# Designing a minibinder for anthocyanidin 3-O-glucosyltransferase

The target is an anthocyanidin 3-O-glucosyltransferase from fabids: MTETKKLHVALFPWLAFGHTIPYLKVAKHIAQKGHKISFISTPRNIQRLPKIPPNLSSKIHFISLPLPQVDNLPPDAEATMDIPTNKIPYLKIAYDGLKEPLFQFLKTSAPDWIIYDFAAYWLPPITSDLGISSAFFSIFSAWTMAFLASSSSAMINGDDERTRPEDFTVPPKWVPFPSKVAYRIHEAKRAFEHFEVNDSGLSDMYRLGTVCAVDVLAVRAASS

The starting binder is: MRIRRARIPRPSSDDDAESAEELFEIMLDFMEEVLEEEPDPGTVFVIQLTSPNGFYAVVEVDD

The two are predicted to dock like this:
């Protein structure tokens, strides 16, 4: 029996449990193949994770990075569920403060791969400099991808003329085929918040567009 | 489950290509399991693998 090369895989999700739980499930799948896992989050989030099955507990190591204190963020807040929506930009500022301790962990531990989320837009240059392979992994609804991050270059280059929530109630101009995919006005208002520069200094769409090479409009056009 | 887009890894080095393919297949198995347990029409999984040698794979999956 030829033994498969054992990998060390780090995972670094965004601080929302809707992202963290799927990341933990991915970690379990990788561990079931005999690979070592470093699951990276903050102390309170690690404490709140579902328990690991005993047969995987020797493979999955939790790496706790203390979240820095930042203005306007309650001191015990470590996930989006700990705060009202209008405080989420400060959670992103604190998350960006994990850059240096994550760099030190990666330099010391040297995993073969790191799986990372949209919020860590600053990570690819670090992994490139350290010679660590990286995997961007996110789960989105098709509606979200079609209207928010469907073309990250269009958002970064200013080609997206949608400047108000009402502009999200119709398909964007770059949709290459007739589509009835659109938000109702209350959904459009929530979607539009991802396009605005918030108090972290960046929009959610800028973070996503920096790391995601997928042109969702081109993919949707090919698949419809 | 249907894979709408997958980019075939370009061979750049033997070790990076093998580990990228291993990880990619594991993540595909995970995505199939999620769609079987809680199907949500229009869900998009994005996986993008990058190595120092420029190897990468991109996947969009829907139901």
């Amino acid at each position: 029996m030829t033994e498969t090369k054992k990998l060390h895989v780090a995972l670094f999700p965004w601080l929302a449990f809707g992202h963290t739980i799927p990341y933990l499930k991915v970690a379990k799948h990788i561990a079931q193949k005999g690979h070592k896992i470093s699951f990276i989050s903050t102390p309170r989030n690690i404490q709140r994770l579902p328990k690991i099955p005993p047969n995987l507990s020797s493979k999955i190591h939790f790496i706790s990075l203390p979240l820095p204190q930042v203005d306007n963020l309650p001191p015990d807040a470590e996930a989006t569920m700990d705060i009202p929506t209008n405080k989420i930009p400060y959670l992103k500022i604190a998350y960006d403060g994990l850059k240096e301790p994550l760099f030190q962990f990666l330099k010391t531990s040297a995993p073969d791969w790191i799986i990372y989320d949209f919020a860590a837009y600053w990570l690819p240059p670090i992994t490139s400099d350290l010679g660590i392979s990286s995997a961007f992994f996110s789960i989105f609804s098709a509606w979200t991808m079609a209207f928010l991050a469907s073309s990250s270059s269009a958002m970064i280059n200013g080609d997206d003329e949608r400047t108000r929530p009402e502009d999200f109630t119709v398909p964007p101009k770059w949709v290459p085929f007739p589509s009835k995919v659109a938000y109702r006005i209350h959904e459009a208002k929530r979607a539009f918040e991802h396009f605005e520069v918030n108090d972290s200094g960046l929009s959610d769409m800028y973070r996503l567009g920096t790391v995601c090479a997928v042109d969702v409009l081109a993919v949707r056009a090919a698949s419809s | 489950m249907r894979i709408r887009r997958a980019r075939i890894p370009r061979p750049s080095s033997d070790d990076d290509a093998e580990s990228a393919e291993e990880l990619f297949e594991i993540m595909l198995d995970f995505m199939e399991e999620v769609l079987e347990e809680e199907p949500d029409p229009g869900t998009v999984f994005v996986i993008q693998l990058t190595s120092p040698n420029g190897f990468y794979a991109v996947v969009e999956v829907d139901d």

Every structure and binding outcome here is a computed prediction, not a measurement.

## The binder's first helix and second strand

Asp29Glu + Leu49Met likely makes a better binder than the starting design. Asp29 only grazes target His29, whereas the longer glutamate forms a salt bridge with target Lys33, a plausible source of the gain. Met49 rests against target Trp113, as leucine does. This mutant becomes the baseline.

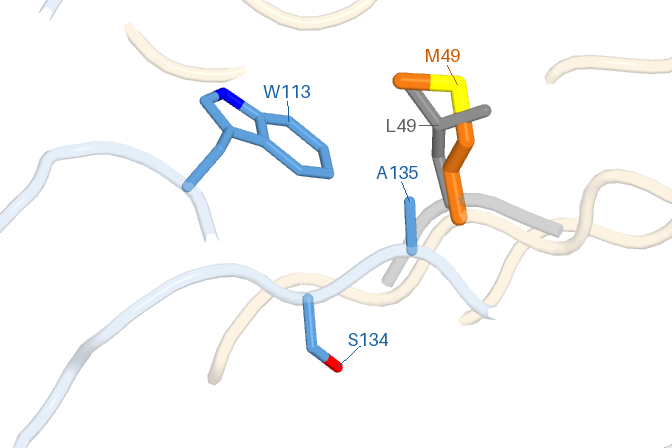
Leu49Met beside target Trp113, Ser134 and Ala135, with the old side chain gray, the new one orange and target residues blue. Throughout, dashed lines are the polar contacts of just the one model drawn; some don't hold up in repeat predictions, and the text doesn't count them.

With Val46Tyr + Ile47Leu + Thr50Val + Asp63His, the binder is predicted to hold the target more firmly. Tyr46 keeps valine's contacts with target Phe136 and Phe140 and extends to Cys212 and Leu217, while Leu47 settles against target Phe137. Val50 retains the backbone hydrogen bond to target Ser134, and position 63 makes no lasting contact. Fuller hydrophobic packing may explain the result, and all four mutations carry forward.

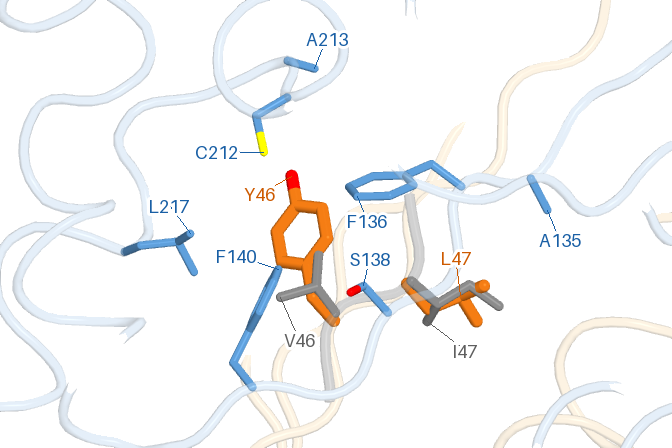
Val46Tyr and Ile47Leu near target Phe136, Phe140, Cys212 and Leu217.

In the Asp15Ser + Ile26Thr + Glu33Tyr mutant, the modeled interaction is essentially preserved. Thr26 still meets target Ile30 and Lys33 but leaves His29, and Tyr33 gives up glutamate's hydrogen bond to that histidine. Position 15 stays out of contact. These links to target His29 appear dispensable here, and the baseline stands.

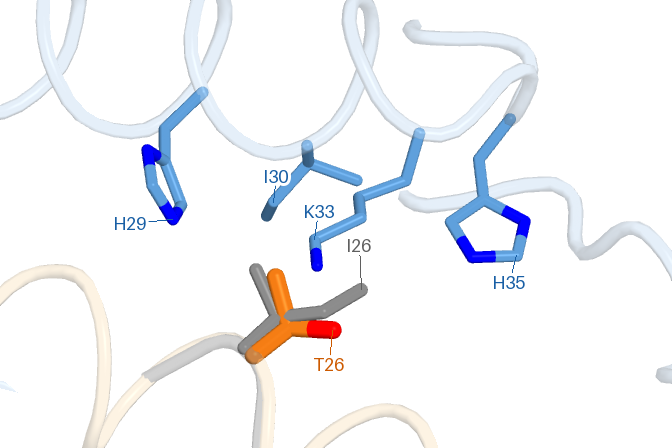
Ile26Thr beside target His29, Ile30 and Lys33.

On introducing Ala20Ser + Phe45His + Glu60Asp, predicted binding drops. Ser20 largely loses alanine's contact with target Trp113, and His45 puts a more polar ring against target Phe137 and Ile139. Asp60 trades contact with target Leu217 for a salt bridge to Arg220. Added polarity at hydrophobic surfaces may outweigh that bridge. The mutant is set aside.

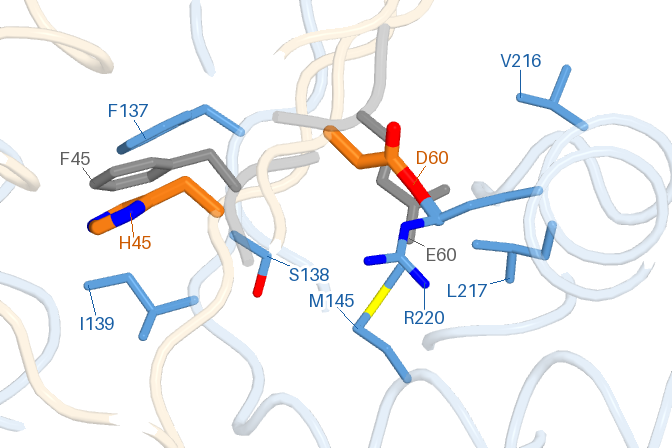
Phe45His and Glu60Asp near target Phe137, Ile139, Leu217 and Arg220.

Given Gln48Tyr + Met49Leu + Val50Phe + Glu60Val, the binder is expected to bind less strongly than the baseline, which is retained. Tyr48 lies against target Phe136 and Cys212 but loses glutamine's hydrogen bonds to the target backbone at Val211 and Ala213. Leu49 and Phe50 add no contacts, and Val60 leaves target Leu217. The lost hydrogen bonds may matter, although the binder also shifts position.

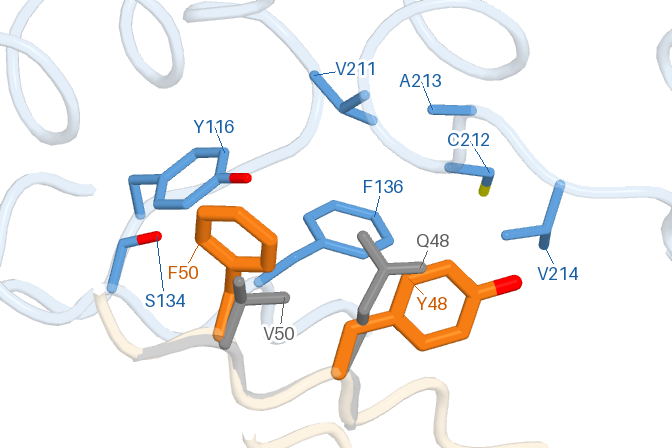
Gln48Tyr and Val50Phe near target Ser134, Phe136, Val211 and Ala213.

Arg2Met + Phe30Gln is expected to lower affinity and is not kept. Position 2 has no lasting contact either way. In the binder's helix, Phe30 touches target Lys25, Val26, His29 and Phe137, and glutamine keeps all but the last. A polar amide is probably a poor substitute for a ring in this partly hydrophobic site.

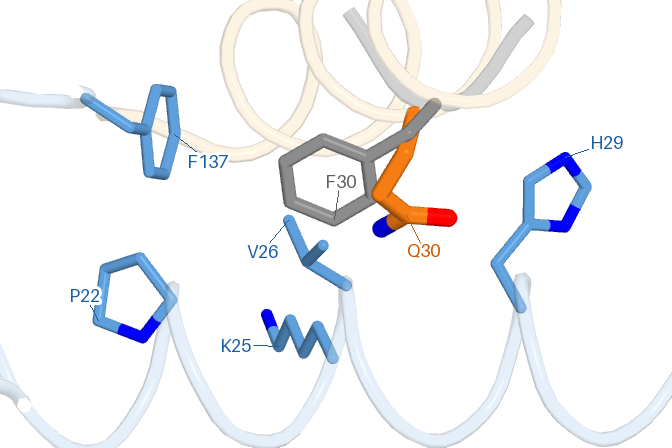
Phe30Gln among target Lys25, Val26, His29 and Phe137.

## The second strand and its surroundings

Arg4Thr + Phe45Arg likely makes a far poorer binder than the baseline, which stays. Thr4 loses arginine's hydrogen bond to the backbone of target Val216. Arg45 touches target Phe137 but no longer Ile139, and neighboring Tyr46 loses target Phe140. A charge on this nonpolar surface is probably costly, though the two mutations cannot be separated.

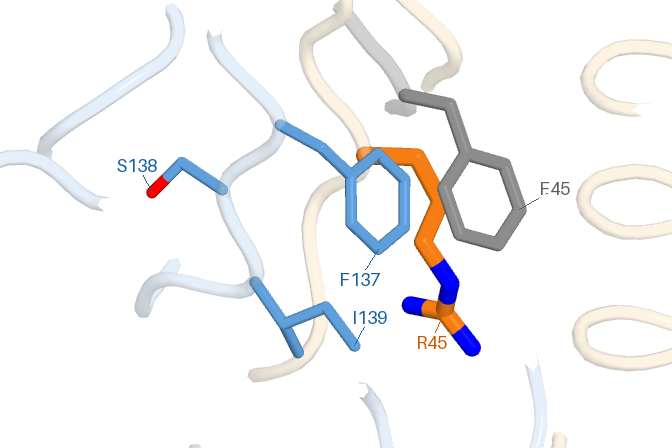
Phe45Arg beside target Phe137, Ser138 and Ile139.

With Glu33Arg + Gln48Lys + Ser51Gly, the binder is modeled to grip the target more firmly. Lys48 keeps the hydrogen bonds to the target backbone at Phe136 and Val211, and exchanges contacts with Cys212 and Ala213 for one with Asp215, whose negative charge should suit it. Arg33 hydrogen-bonds to target His29 as glutamate does, and position 51 remains peripheral. This mutant is the new baseline.

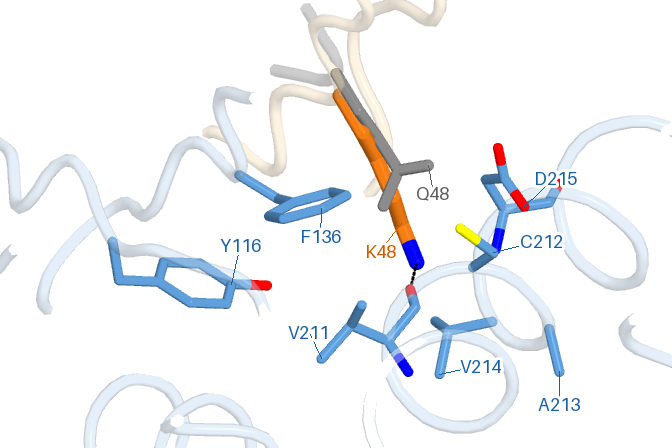
Gln48Lys near target Phe136, Val211 and Asp215.

In the Arg5His + Ala20Leu + Glu29Arg + Thr43Val mutant, the predicted interaction is greatly weakened. The binder shifts, and none of the four new residues makes a lasting contact. Positions 5 and 43 had little to lose, but Leu20 leaves target Trp113 and Arg29 forfeits the salt bridge with target Lys33. Crowding at the first site and charge repulsion at the second are plausible causes. The baseline is unchanged.

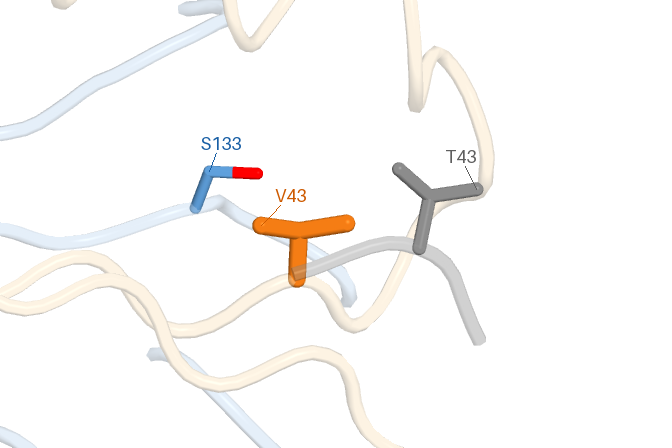
Thr43Val with target Ser133, the old binder overlaid on the new pose.

On introducing Gly42Asp + Asp62Ser, computed binding holds steady. In the loop before the strand, Asp42 keeps glycine's backbone hydrogen bond to target Ala142 and also leans against that residue. Position 62 stays out of contact, and binder Arg33 loses its hydrogen bond to target His29. These small changes seem to matter little, and the baseline remains.

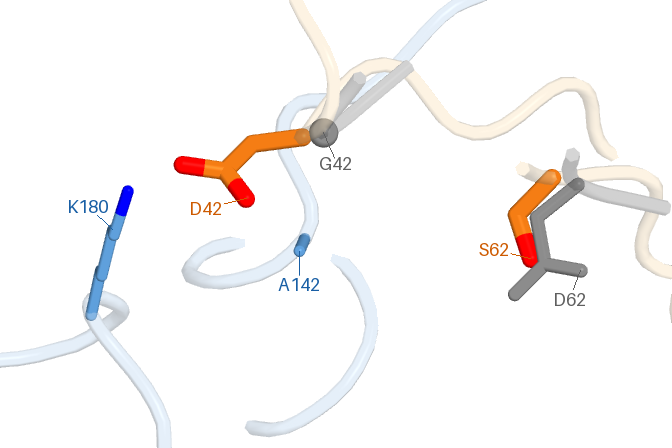
Gly42Asp and Asp62Ser, shown with target Ala142 and Lys180.

Given Phe30Met + Tyr46Asn + Met49Leu + Gly51Gln, the binder is predicted to bind far less strongly. Asn46 retains the backbone pairing with target Ser138 and contact with Met145, but loses Phe136, Phe140, Cys212 and a hydrogen bond to Asp215. Met30 loses target Lys25, while Leu49 stays on target Trp113. Gln51 gains contacts with target Trp113 and Ser133, apparently too little to offset the removal of two aromatic rings. The mutant is discarded.

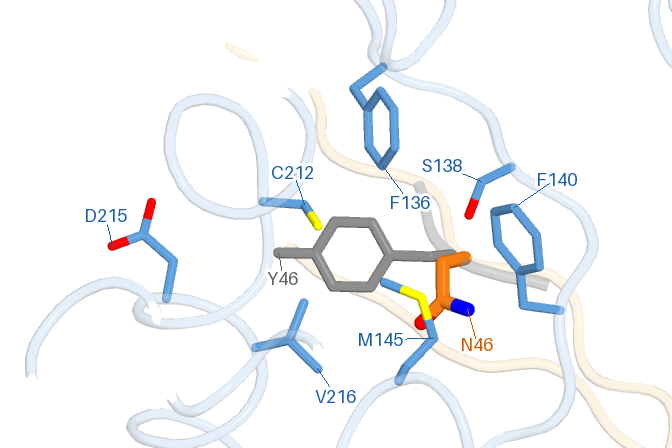
Tyr46Asn among target Phe136, Phe140, Met145, Cys212 and Asp215.

Arg4Val + Lys48Arg + Pro52Thr + Glu60Asp is expected to reduce affinity and is not adopted. Arg48 keeps the positive charge yet loses lysine's contacts with target Val211 and Asp215, suggesting that shape matters too. Val4 and Asp60 both lose touch with target Met145, while Thr52 gains contacts with target Gly131 and Ser133. The binder also moves, which obscures the cause.

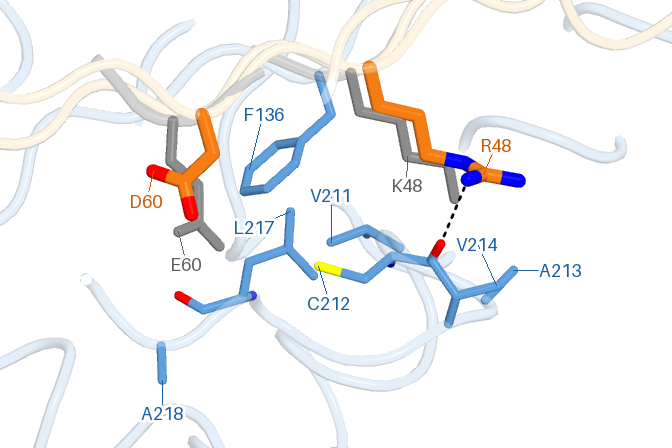
Lys48Arg and Glu60Asp near target Phe136, Val211 and Leu217.

Arg5Ile + Phe45Ala + Asp62Ser likely makes a better binder than the baseline. Positions 5 and 62 have no lasting contacts. Ala45 gives up phenylalanine's packing against target Phe137 and Ile139, while binder Met27 regains contact with target Ile115. The contacts do not readily explain the gain. Together with the histidine and arginine mutants, the result suggests that position 45 tolerates lost bulk better than added polarity. All three mutations carry forward.

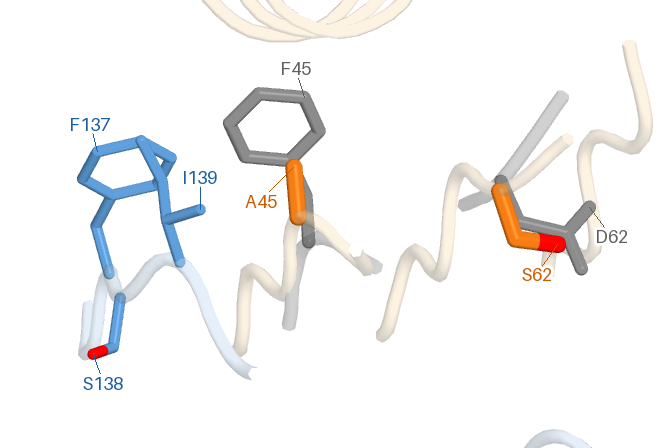
Phe45Ala and Asp62Ser, shown with target Phe137, Ser138 and Ile139.

## The helix face and the strand

With Ser12Lys + Ile26Leu + Gly42Asp, the binder is predicted to hold the target about as firmly, so the baseline stays. Leu26 reproduces isoleucine's contacts with target His29, Ile30 and Lys33, as suits a conservative exchange. Asp42 keeps the backbone bond to target Ala142 and adds contact with Trp143. Position 12 remains out of contact.

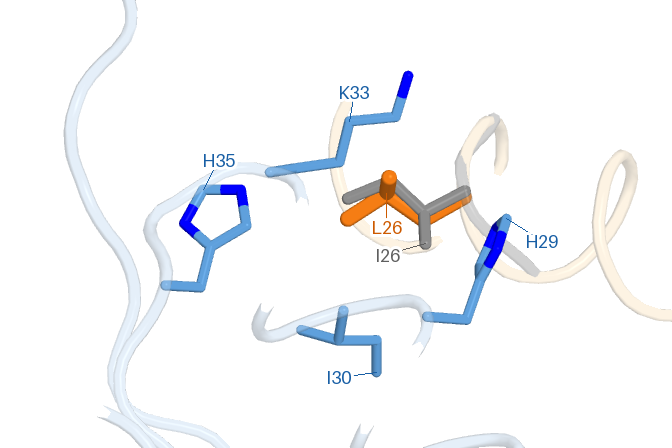
Ile26Leu against target His29, Ile30 and Lys33.

In the Arg4Ser + Phe30His + Tyr46Met + Met49Leu mutant, the modeled interaction is weakened. His30 loses target Phe137, as glutamine does. Met46 keeps target Phe136 and Phe140 but exchanges Met145 and Cys212 for Val216. Ser4 replaces an unfavorable approach to target Arg220 with a hydrogen bond to Ser223, and Leu49 adds target Ala135. The changes at 30 and 46 probably outweigh these gains, and the baseline is kept.

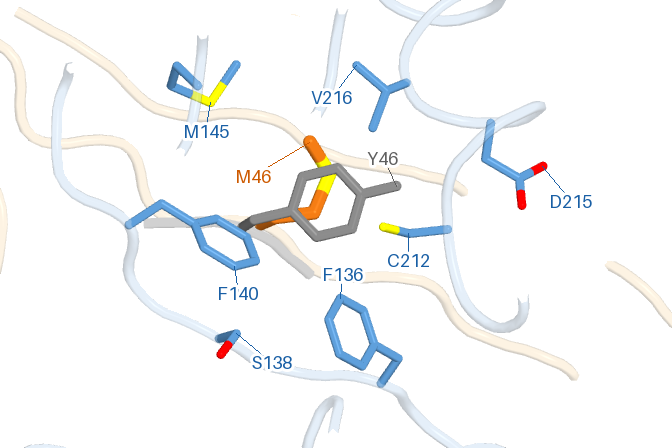
Tyr46Met among target Phe136, Phe140, Met145, Cys212 and Val216.

On introducing Ile3Val + Ile26Leu + Gly42Asp, predicted binding stays level. Position 3 makes no lasting contact, Leu26 again matches isoleucine, and Asp42 again touches target Trp143. Binder Glu29 loses its salt bridge to target Lys33, perhaps offset by new contacts elsewhere, including one from binder Arg4 to target Phe177. The baseline stands.

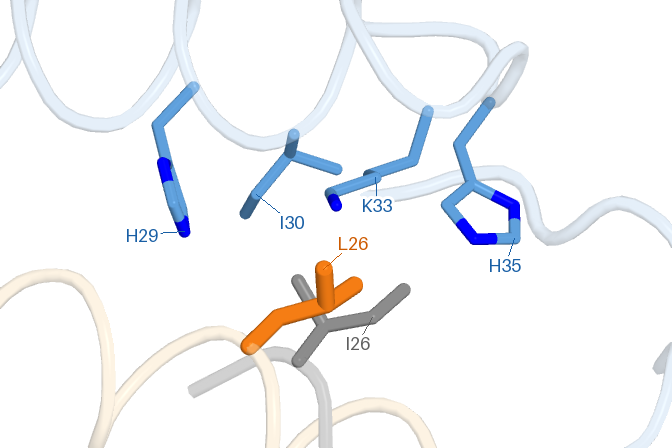
Ile26Leu beside target His29, Ile30, Lys33 and His35.

## What the target wants from a binder

The best design is the baseline established by Arg5Ile + Phe45Ala + Asp62Ser. It has a confidently modeled interface and is predicted to bind far better than the starting design.

Its sequence is: MRIRIARIPRPSSDDDAESAEELFEIMLEFMERVLEEEPDPGTVAYLKMVGPNGFYAVVEVSH

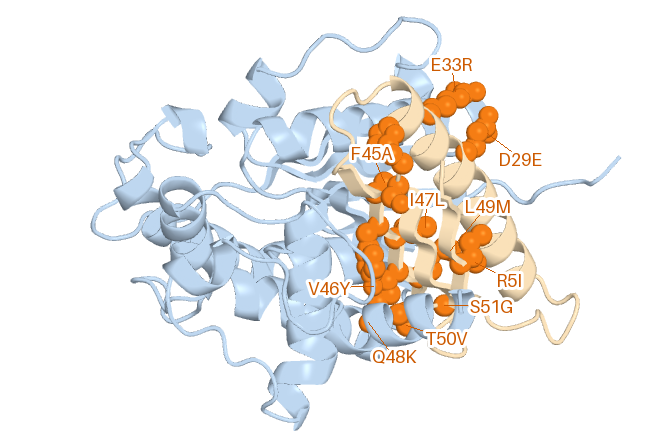
The final complex, with the target pale blue, the binder pale orange and side chains that differ from the start as orange spheres.

Because every mutant combines mutations, individual preferences are inferences. The predictions favor a strand whose backbone, at binder positions 42, 44, 46, 48 and 50, pairs with target Ala142, Phe140, Ser138, Phe136 and Ser134. On it, they favor tyrosine at 46 to cover target Phe136, Phe140, Met145 and Cys212, and lysine at 48 to reach the target's Val211 backbone and form a salt bridge with Asp215. Leu47 and Met49 supply hydrophobic contact with target Phe137 and Trp113, and alanine suffices at 45.

In the binder's helix, the predictions favor a small alanine at 20 against target Trp113, glutamate at 29 facing target Lys33, and phenylalanine at 30 between target Val26, His29 and Phe137. Binder positions 26, 33 and 42 accept some variation.

They discourage polar or charged side chains at 30 and 45, smaller replacements for Tyr46, tyrosine or arginine at 48, added bulk or polarity at 20, and a positive charge at 29.